The target is a YbgC/FadM family acyl-CoA thioesterase from Gammaproteobacteria.

Target sequence: MPQPFCFRFRVRYNECDGQQVVFNARYADYIDIAIKEFMRALGCDYKQLQARELDNQAVKLTIEWQSSARFDDVLNVFVSVKKLGNTSFTLQADIHHADEGRSIATSEAVYVMMTAEPFEKTPVPDDLREKFQTGAPGTIIDQSGCAR

Starting minibinder sequence: SIDFGKRKSITAFDFYNKKKGERAIIVEISDENAPPLSEKEIKKFEKLLDKYSDDLDDDAIKEQKEKVKKQDVYFFVYEN

This is the structural model for those sequences.
């Protein structure tokens, strides 16, 4: 079975404290970036949603840490769909050290599908629901600078 | 910046009614050293979840209400 969608990147110095440990608040940024790349891979990034007069609203984010990442680590963020409701979708984003495979953080983000104007809750469109059900397995967006 | 490296988890809610300009942000930080929430704090959290329940399904609301009663969390609320 192919792995879930993966966003891969390298930790930069300014993301870390004076002991070269990633600030925990930075993980929210990593997760948001990876989810945006996941949505792009499904063909439903912000611009494409806006063209359909749709939007989404993040309403809940949970991050649970298992270990730390450090400067110059390469991290994999695996994104998958955990739950599809009528108007909501829940994405799981799990962060692993790319070389060691070590779990760094797990996360869950809940989104509500919205109309763009007026800004109101609306059902997840059928075509987007089908794309979420596939979830882009085997896709890797590698921004680490590592040679493969 | 807040150092969460020693904490088990953080949960943040961002409830925004753009039409009315109303927003509530709720942050829960699970921490082994945090005191248990008071009954007043638990009731305030439950009222906020009920007020914004259209943004979550019923099972998620029930699960979160049960979590707050059972976990030692720091609890922060911002409303405009």
């Amino acid at each position: 079975m192919p792995q879930p969608f993966c966003f891969r990147f390298r930790v930069r110095y300014n993301e870390c404290d004076g002991q070269q440990v990633v600030f925990n608040a930075r993980y929210a940024d990593y997760i948001d970036i990876a989810i945006k790349e996941f949505m792009r891979a499904l063909g439903c990034d912000y611009k494409q949603l806006q063209a359909r007069e749709l939007d989404n609203q993040a309403v809940k984010l949970t991050i649970e840490w298992q270990s730390s990442a450090r400067f110059d680590d390469v991290l994999n963020v695996f994104v998958s769909v955990k739950k599809l409701g009528n108007t909501s979708f829940t994405l799981q984003a799990d962060i692993h050290h790319a070389d060691e495979g070590r779990s760094i953080a797990t996360s869950e983000a809940v989104y509500v599908m919205m109309t763009a104007e007026p800004f109101e809750k609306t059902p997840v469109p059928d075509d987007l629901r089908e794309k979420f059900q596939t979830g882009a397995p085997g896709t890797i967006i590698d921004q680490s600078g590592c040679a493969r | 910046s807040i150092d969460f490296g020693k904490r088990k988890s953080i949960t943040a809610f961002d409830f925004y009614n753009k039409k009315k300009g109303e927003r509530a942000i709720i942050v829960e930080i699970s921490d082994e050293n945090a005191p248990p929430l008071s009954e007043k704090e638990i009731k305030k959290f439950e009222k906020l979840l009920d007020k914004y329940s259209d943004d979550l399904d019923d099972d998620a609301i029930k699960e979160q209400k049960e979590k707050v009663k059972k976990q030692d969390v720091y609890f922060f609320v911002y409303e405009n």

All structures and binding effects here are computational predictions, not experimental measurements.

The first step checks S9M in silico, and it looks like a large downgrade. In the binder's first strand, S9 rests against target E64. With methionine there, no reliable binding pose emerges. The longer, nonpolar side chain may suit this acidic neighbour poorly, but there are no new contacts to judge by. The starting design remains the parent, the best design so far, on which the next mutation is made.

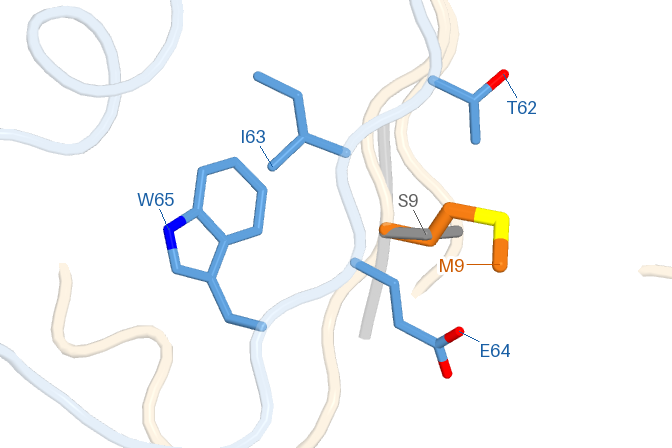
S9M beside target T62, I63, E64 and W65, with the old side chain in gray, the new one in orange and target residues in blue. Each close-up shows one of several predicted models, with close polar atoms joined by dashes; the text counts only contacts that most of the models share.

For the F13K variant, predicted affinity falls sharply relative to the parent. Binder F13 lies against target K60, whereas the variant cannot be placed with confidence. A ring can cover the hydrocarbon stem of a lysine, while a second positive charge would probably repel its tip.

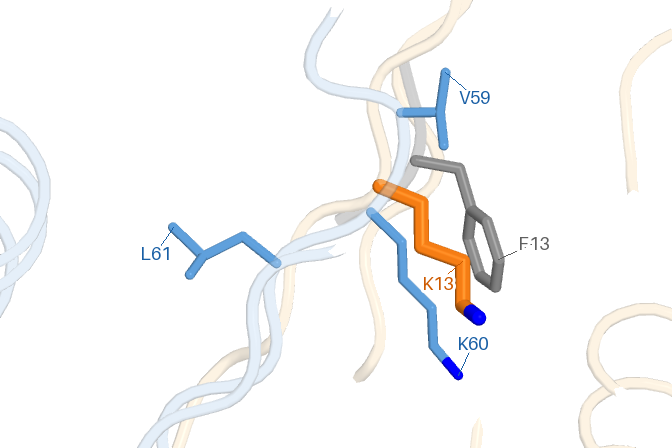
F13K laid onto the parent's pose, near target V59, K60 and L61.

The model suggests that Q64N leaves affinity far lower than before. From the binder's second helix, Q64 hydrogen-bonds to target K60. Asparagine has the same amide on a chain one carbon shorter, so reach may be the problem, though the variant's pose is too uncertain to tell.

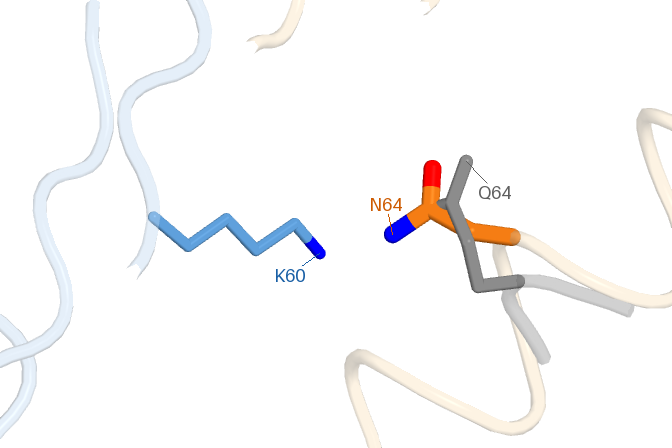
Q64N laid onto the parent's pose, beside target K60.

Checked in silico, R7I looks like a large upgrade. Binder R7, in a loop, only grazes target W65, but isoleucine settles against it. A branched hydrocarbon plausibly suits the broad tryptophan ring better than a flexible, charged chain. The gain comes even though binder F4 loses its packing with target N24 and W65, and binder Y16 its backbone hydrogen bond to target Q57. R7I is carried forward.

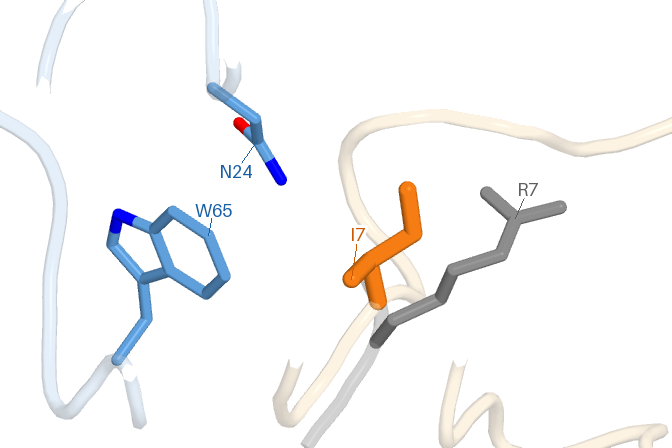
R7I with target N24 and W65.

For the A60F variant, predicted affinity rises above the new parent's. Binder A60, in the second helix, has no lasting contact with the target. Phenylalanine reaches target V59, K60 and V110, probably covering nonpolar surface that alanine leaves open. Elsewhere, binder Y16 now rests on target Q57, and binder D57 gains hydrogen bonds to the backbone of target T87 and S88. A60F joins R7I in the parent.

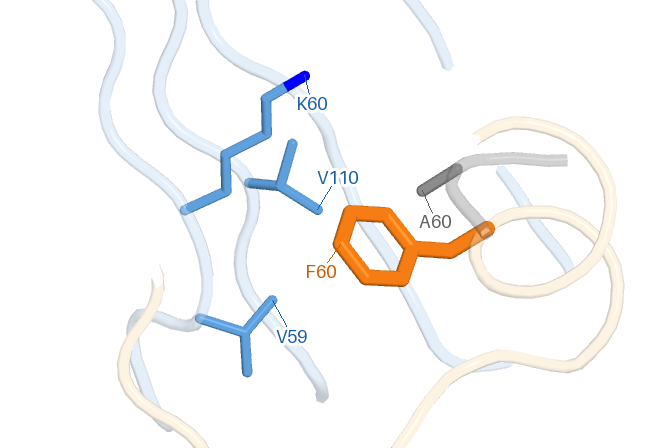
A60F with target V59, K60 and V110.

According to the model, S53T leaves affinity lower than before. In the binder's first helix, S53 makes a backbone hydrogen bond to target K121, which threonine hardly contacts. Binder L56 also lets go of target V59 and K121, and binder Y16 of target Q57, although binder F15 now meets target V59. Threonine's extra methyl may shift the local backbone. The mutation is dropped.

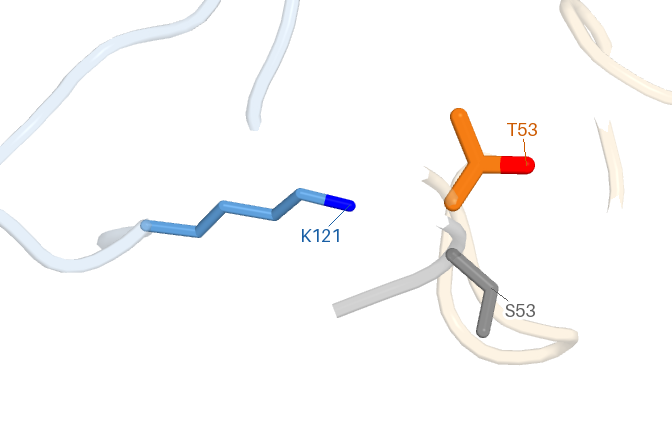
S53T beside target K121.

The next step tests D14S in silico, and it looks like a wash. Either residue in the binder's first strand pairs with target V59, backbone to backbone, which likely explains why the charge is dispensable. Binder Y16 slips off target Q57 at no evident cost. A tie leaves the parent in place.

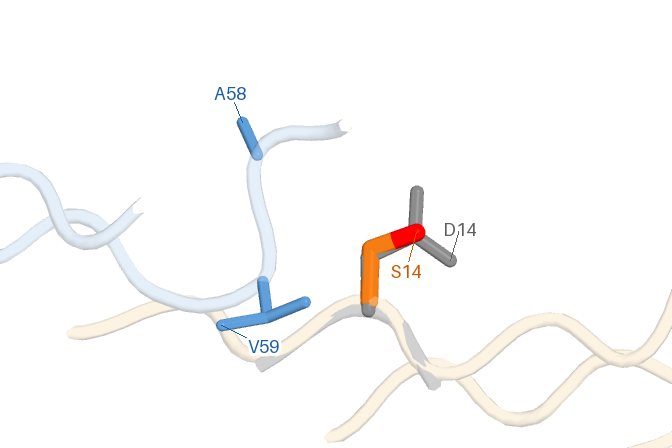
D14S alongside target A58 and V59.

With Q64L, computed affinity falls steeply. Binder Q64 both lies against target K60 and hydrogen-bonds to it, while leucine merely brushes it. Binder S53 also loses its bond to target K121. Taken with Q64N, this suggests that the position needs a polar tip as well as length.

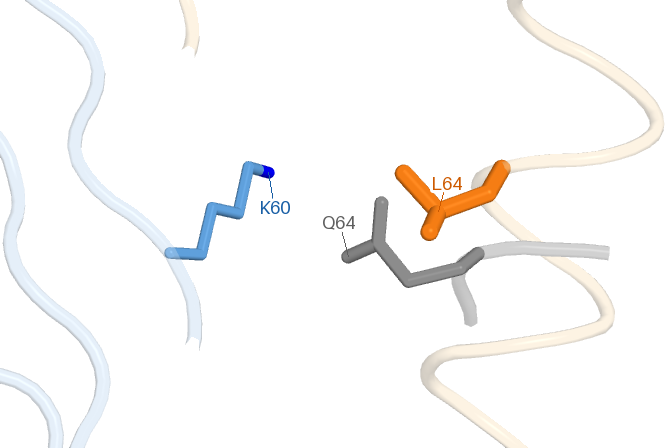
Q64L beside target K60.

The model suggests that Q64E leaves affinity about where it was. Glutamate keeps the packing against target K60 and forms a salt bridge in place of the hydrogen bond. It matches glutamine's length and also offers oxygen to the lysine, which appears to be enough. The charge brings no clear benefit, so the parent keeps Q64.

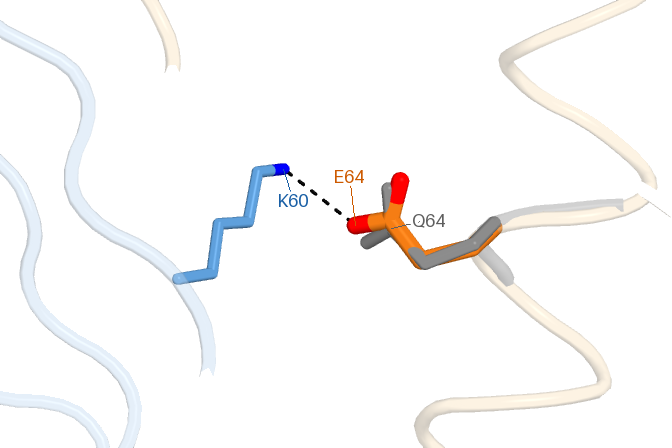
Q64E beside target K60.

In silico, F4Y looks like an even trade. In the current parent, binder loop residue F4 only skims target N24, and tyrosine does the same, so its hydroxyl seems to have little to do. A new contact between binder K19 and target E120 makes no evident difference.

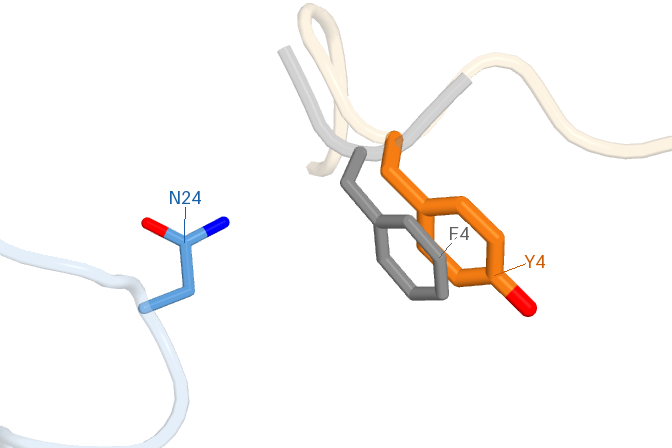
F4Y near target N24.

For the Y16F variant, predicted affinity falls far below the parent's. Both rings, in the binder's first strand, rest on target Q57, so the local contacts do not explain the result. Farther away, binder S53 and D58 lose their bonds to target K121, and binder D57 its packing with target S88. Removing the hydroxyl may alter how the binder sits.

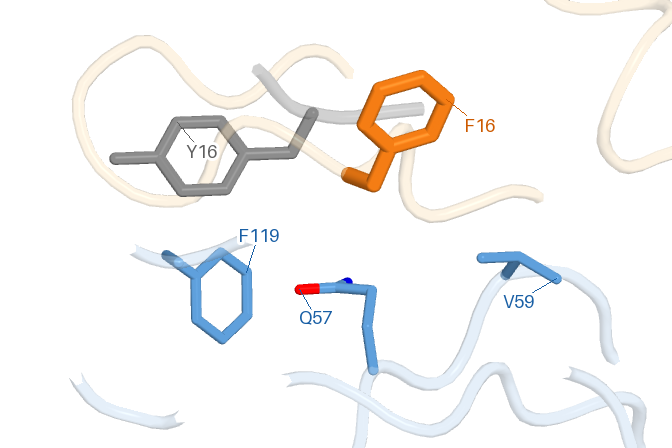
Y16F with target Q57, V59 and F119.

The model puts affinity much lower after F13R. The parent's ring leans on target K60, and the arginine variant yields no trustworthy pose. Lysine and arginine fare alike here, which supports the inference that exchanging this ring for a positive charge beside target K60 is unfavorable.

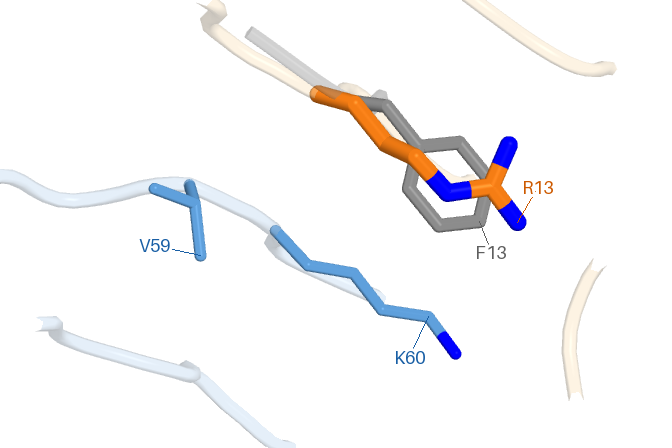
F13R laid onto the parent's pose, near target V59 and K60.

Checked in silico, Q64D looks like a major downgrade. Aspartate forms a salt bridge with target K60 but lacks glutamine's packing against it. Binder S53 and L56 lose their backbone bonds to target K121, while binder D55 gains one to that lysine and binder F60 one to target K60. Since glutamate is tolerated, the shorter chain is the likely cause, perhaps reaching its partner only through a rearranged interface.

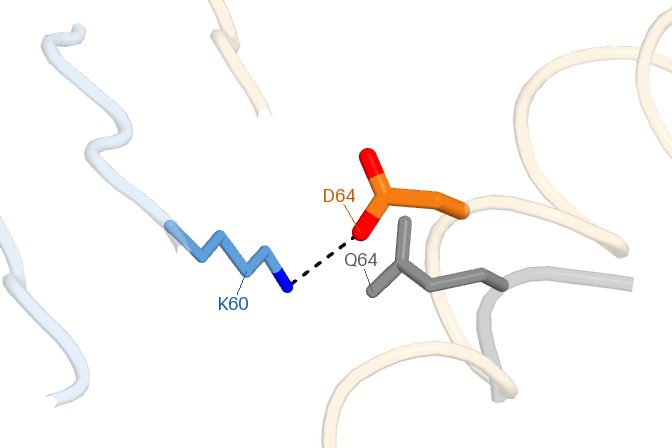
Q64D beside target K60, with the parent laid onto the variant's pose.

For the D55Y variant, predicted affinity stays roughly level. In the binder's first helix, D55 has only glancing contact with target Q57, V112 and K121, whereas tyrosine lies against target M114 and F119. Meanwhile, binder Q64 loses its hydrogen bond to target K60, and binder Y16 trades packing for a backbone bond to target Q57. Gains and losses may cancel, and the mutation is not kept.

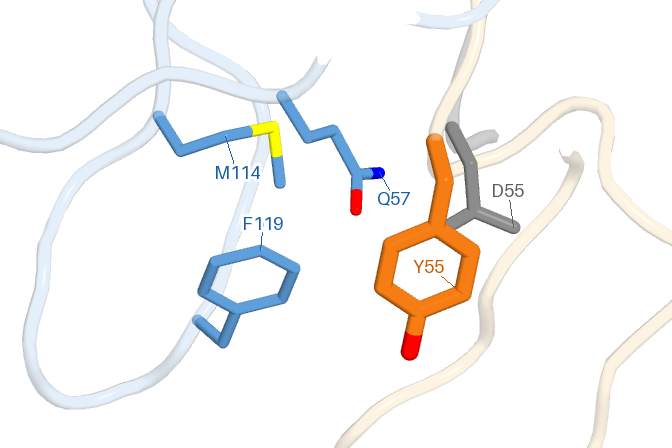
D55Y with target Q57, M114 and F119.

The model suggests that D14E leaves affinity essentially unchanged. The backbone pairing with target V59 persists, and binder Y16 adds a contact with target F119. Aspartate, serine and glutamate perform alike, as expected if this position binds mainly through its main chain.

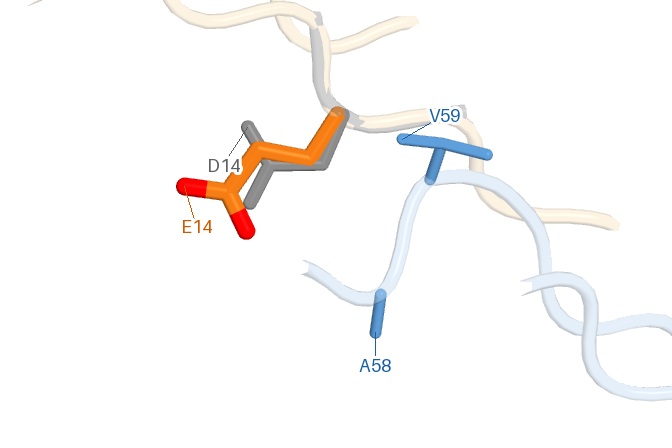
D14E alongside target A58 and V59.

Tested in silico, D57H looks like a downgrade. From a binder loop, D57 hydrogen-bonds to both the backbone and side chains of target T87 and S88. Histidine retains only packing and a hydrogen bond with S88, and the salt bridge from binder D58 to target K121 disappears. A compact carboxylate probably fits this cluster of donors better than a ring.

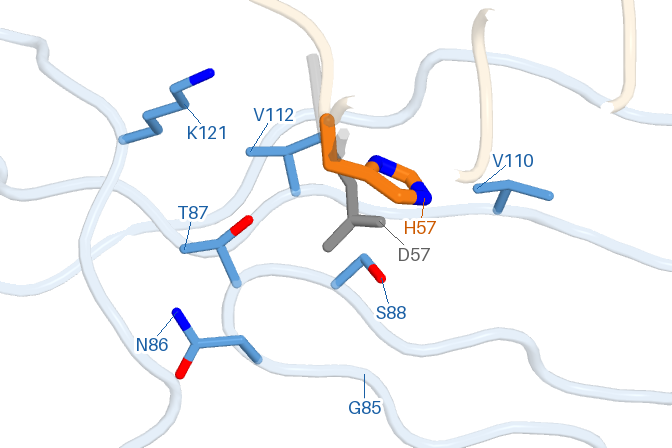
D57H among target G85, N86, T87, S88, V110, V112 and K121.

With D57W, computed affinity falls relative to the parent. Tryptophan presses against target S88, V110 and V112 but makes none of aspartate's hydrogen bonds. Binder S53 and D58 also lose their links to target K121. The added nonpolar contact apparently cannot repay the loss of the polar network.

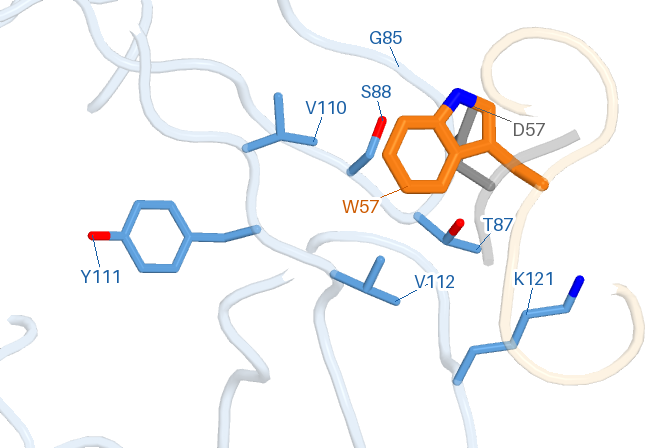
D57W among target G85, T87, S88, V110, Y111, V112 and K121.

The model indicates that I10L leaves affinity about where it was. In the binder's first strand, both isomers pair with the backbone of target I63 and lean on target W65. Their similar size and nonpolar character seem to matter more than where they branch. The parent keeps I10.

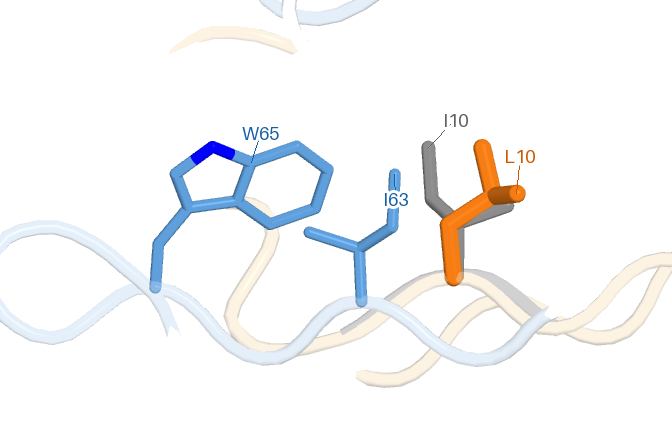
I10L with target I63 and W65.

This step checks T11Y in silico, and it looks like a large downgrade. In the binder's first strand, T11 nestles against target K60 and T62 and hydrogen-bonds to the latter. Tyrosine still touches T62, but leaves K60 and bonds to target E64 instead. Binder Y16, S53 and D57 lose contacts while binder D54 and D59 gain some, suggesting that the bulky ring shifts the wider interface.

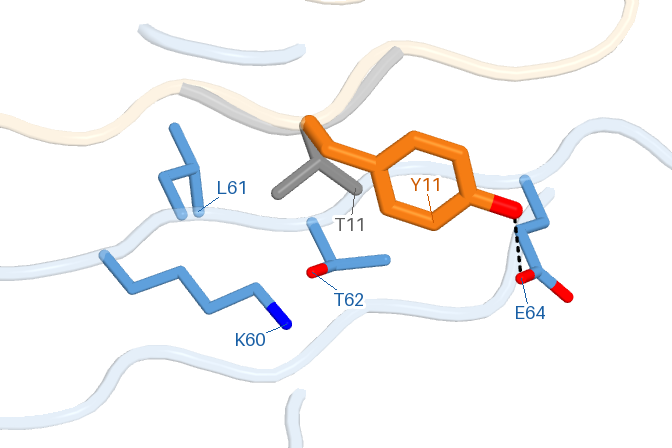
T11Y with target K60, L61, T62 and E64.

The best design overall carries R7I and A60F. It is predicted to bind far better than the start, and its interface is modelled with confidence.

Final sequence: SIDFGKIKSITAFDFYNKKKGERAIIVEISDENAPPLSEKEIKKFEKLLDKYSDDLDDDFIKEQKEKVKKQDVYFFVYEN

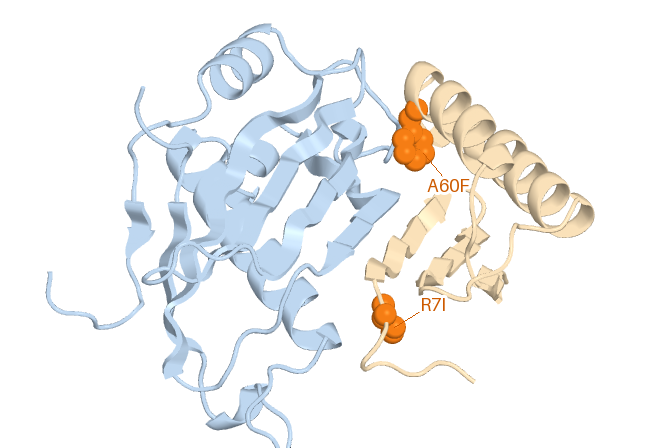
The whole final complex, with the target in pale blue, the binder in pale orange and the side chains changed by R7I and A60F as orange spheres.

Against this target, the predictions favor a binder strand that pairs with the target's own: binder K8, I10, A12 and D14 bond through their backbones to target W65, I63, L61 and V59, respectively. Around that pairing they favor nonpolar cover in two places, with isoleucine at binder position 7 and isoleucine or leucine at 10 against target W65, and phenylalanine at binder position 60 against target V59, K60 and V110.

Target K60 appears particular about its neighbours. The favored binder residues are a small, polar threonine at 11, an aromatic ring at 13, and glutamine or glutamate at 64, long enough to both pack and bond. Binder D57 suits the donors of target T87 and S88, while binder S53, L56 and D58 hold target K121. Binder S9 and Y16 are also best retained, though the reasons are less clear.

Binder positions 4, 14 and 55 accept the mutations tried without predicted gain. The predictions argue against positive charge at binder position 13, shorter or nonpolar side chains at 64, rings at 11 or 57, methionine at 9, threonine at 53, and loss of the hydroxyl at 16.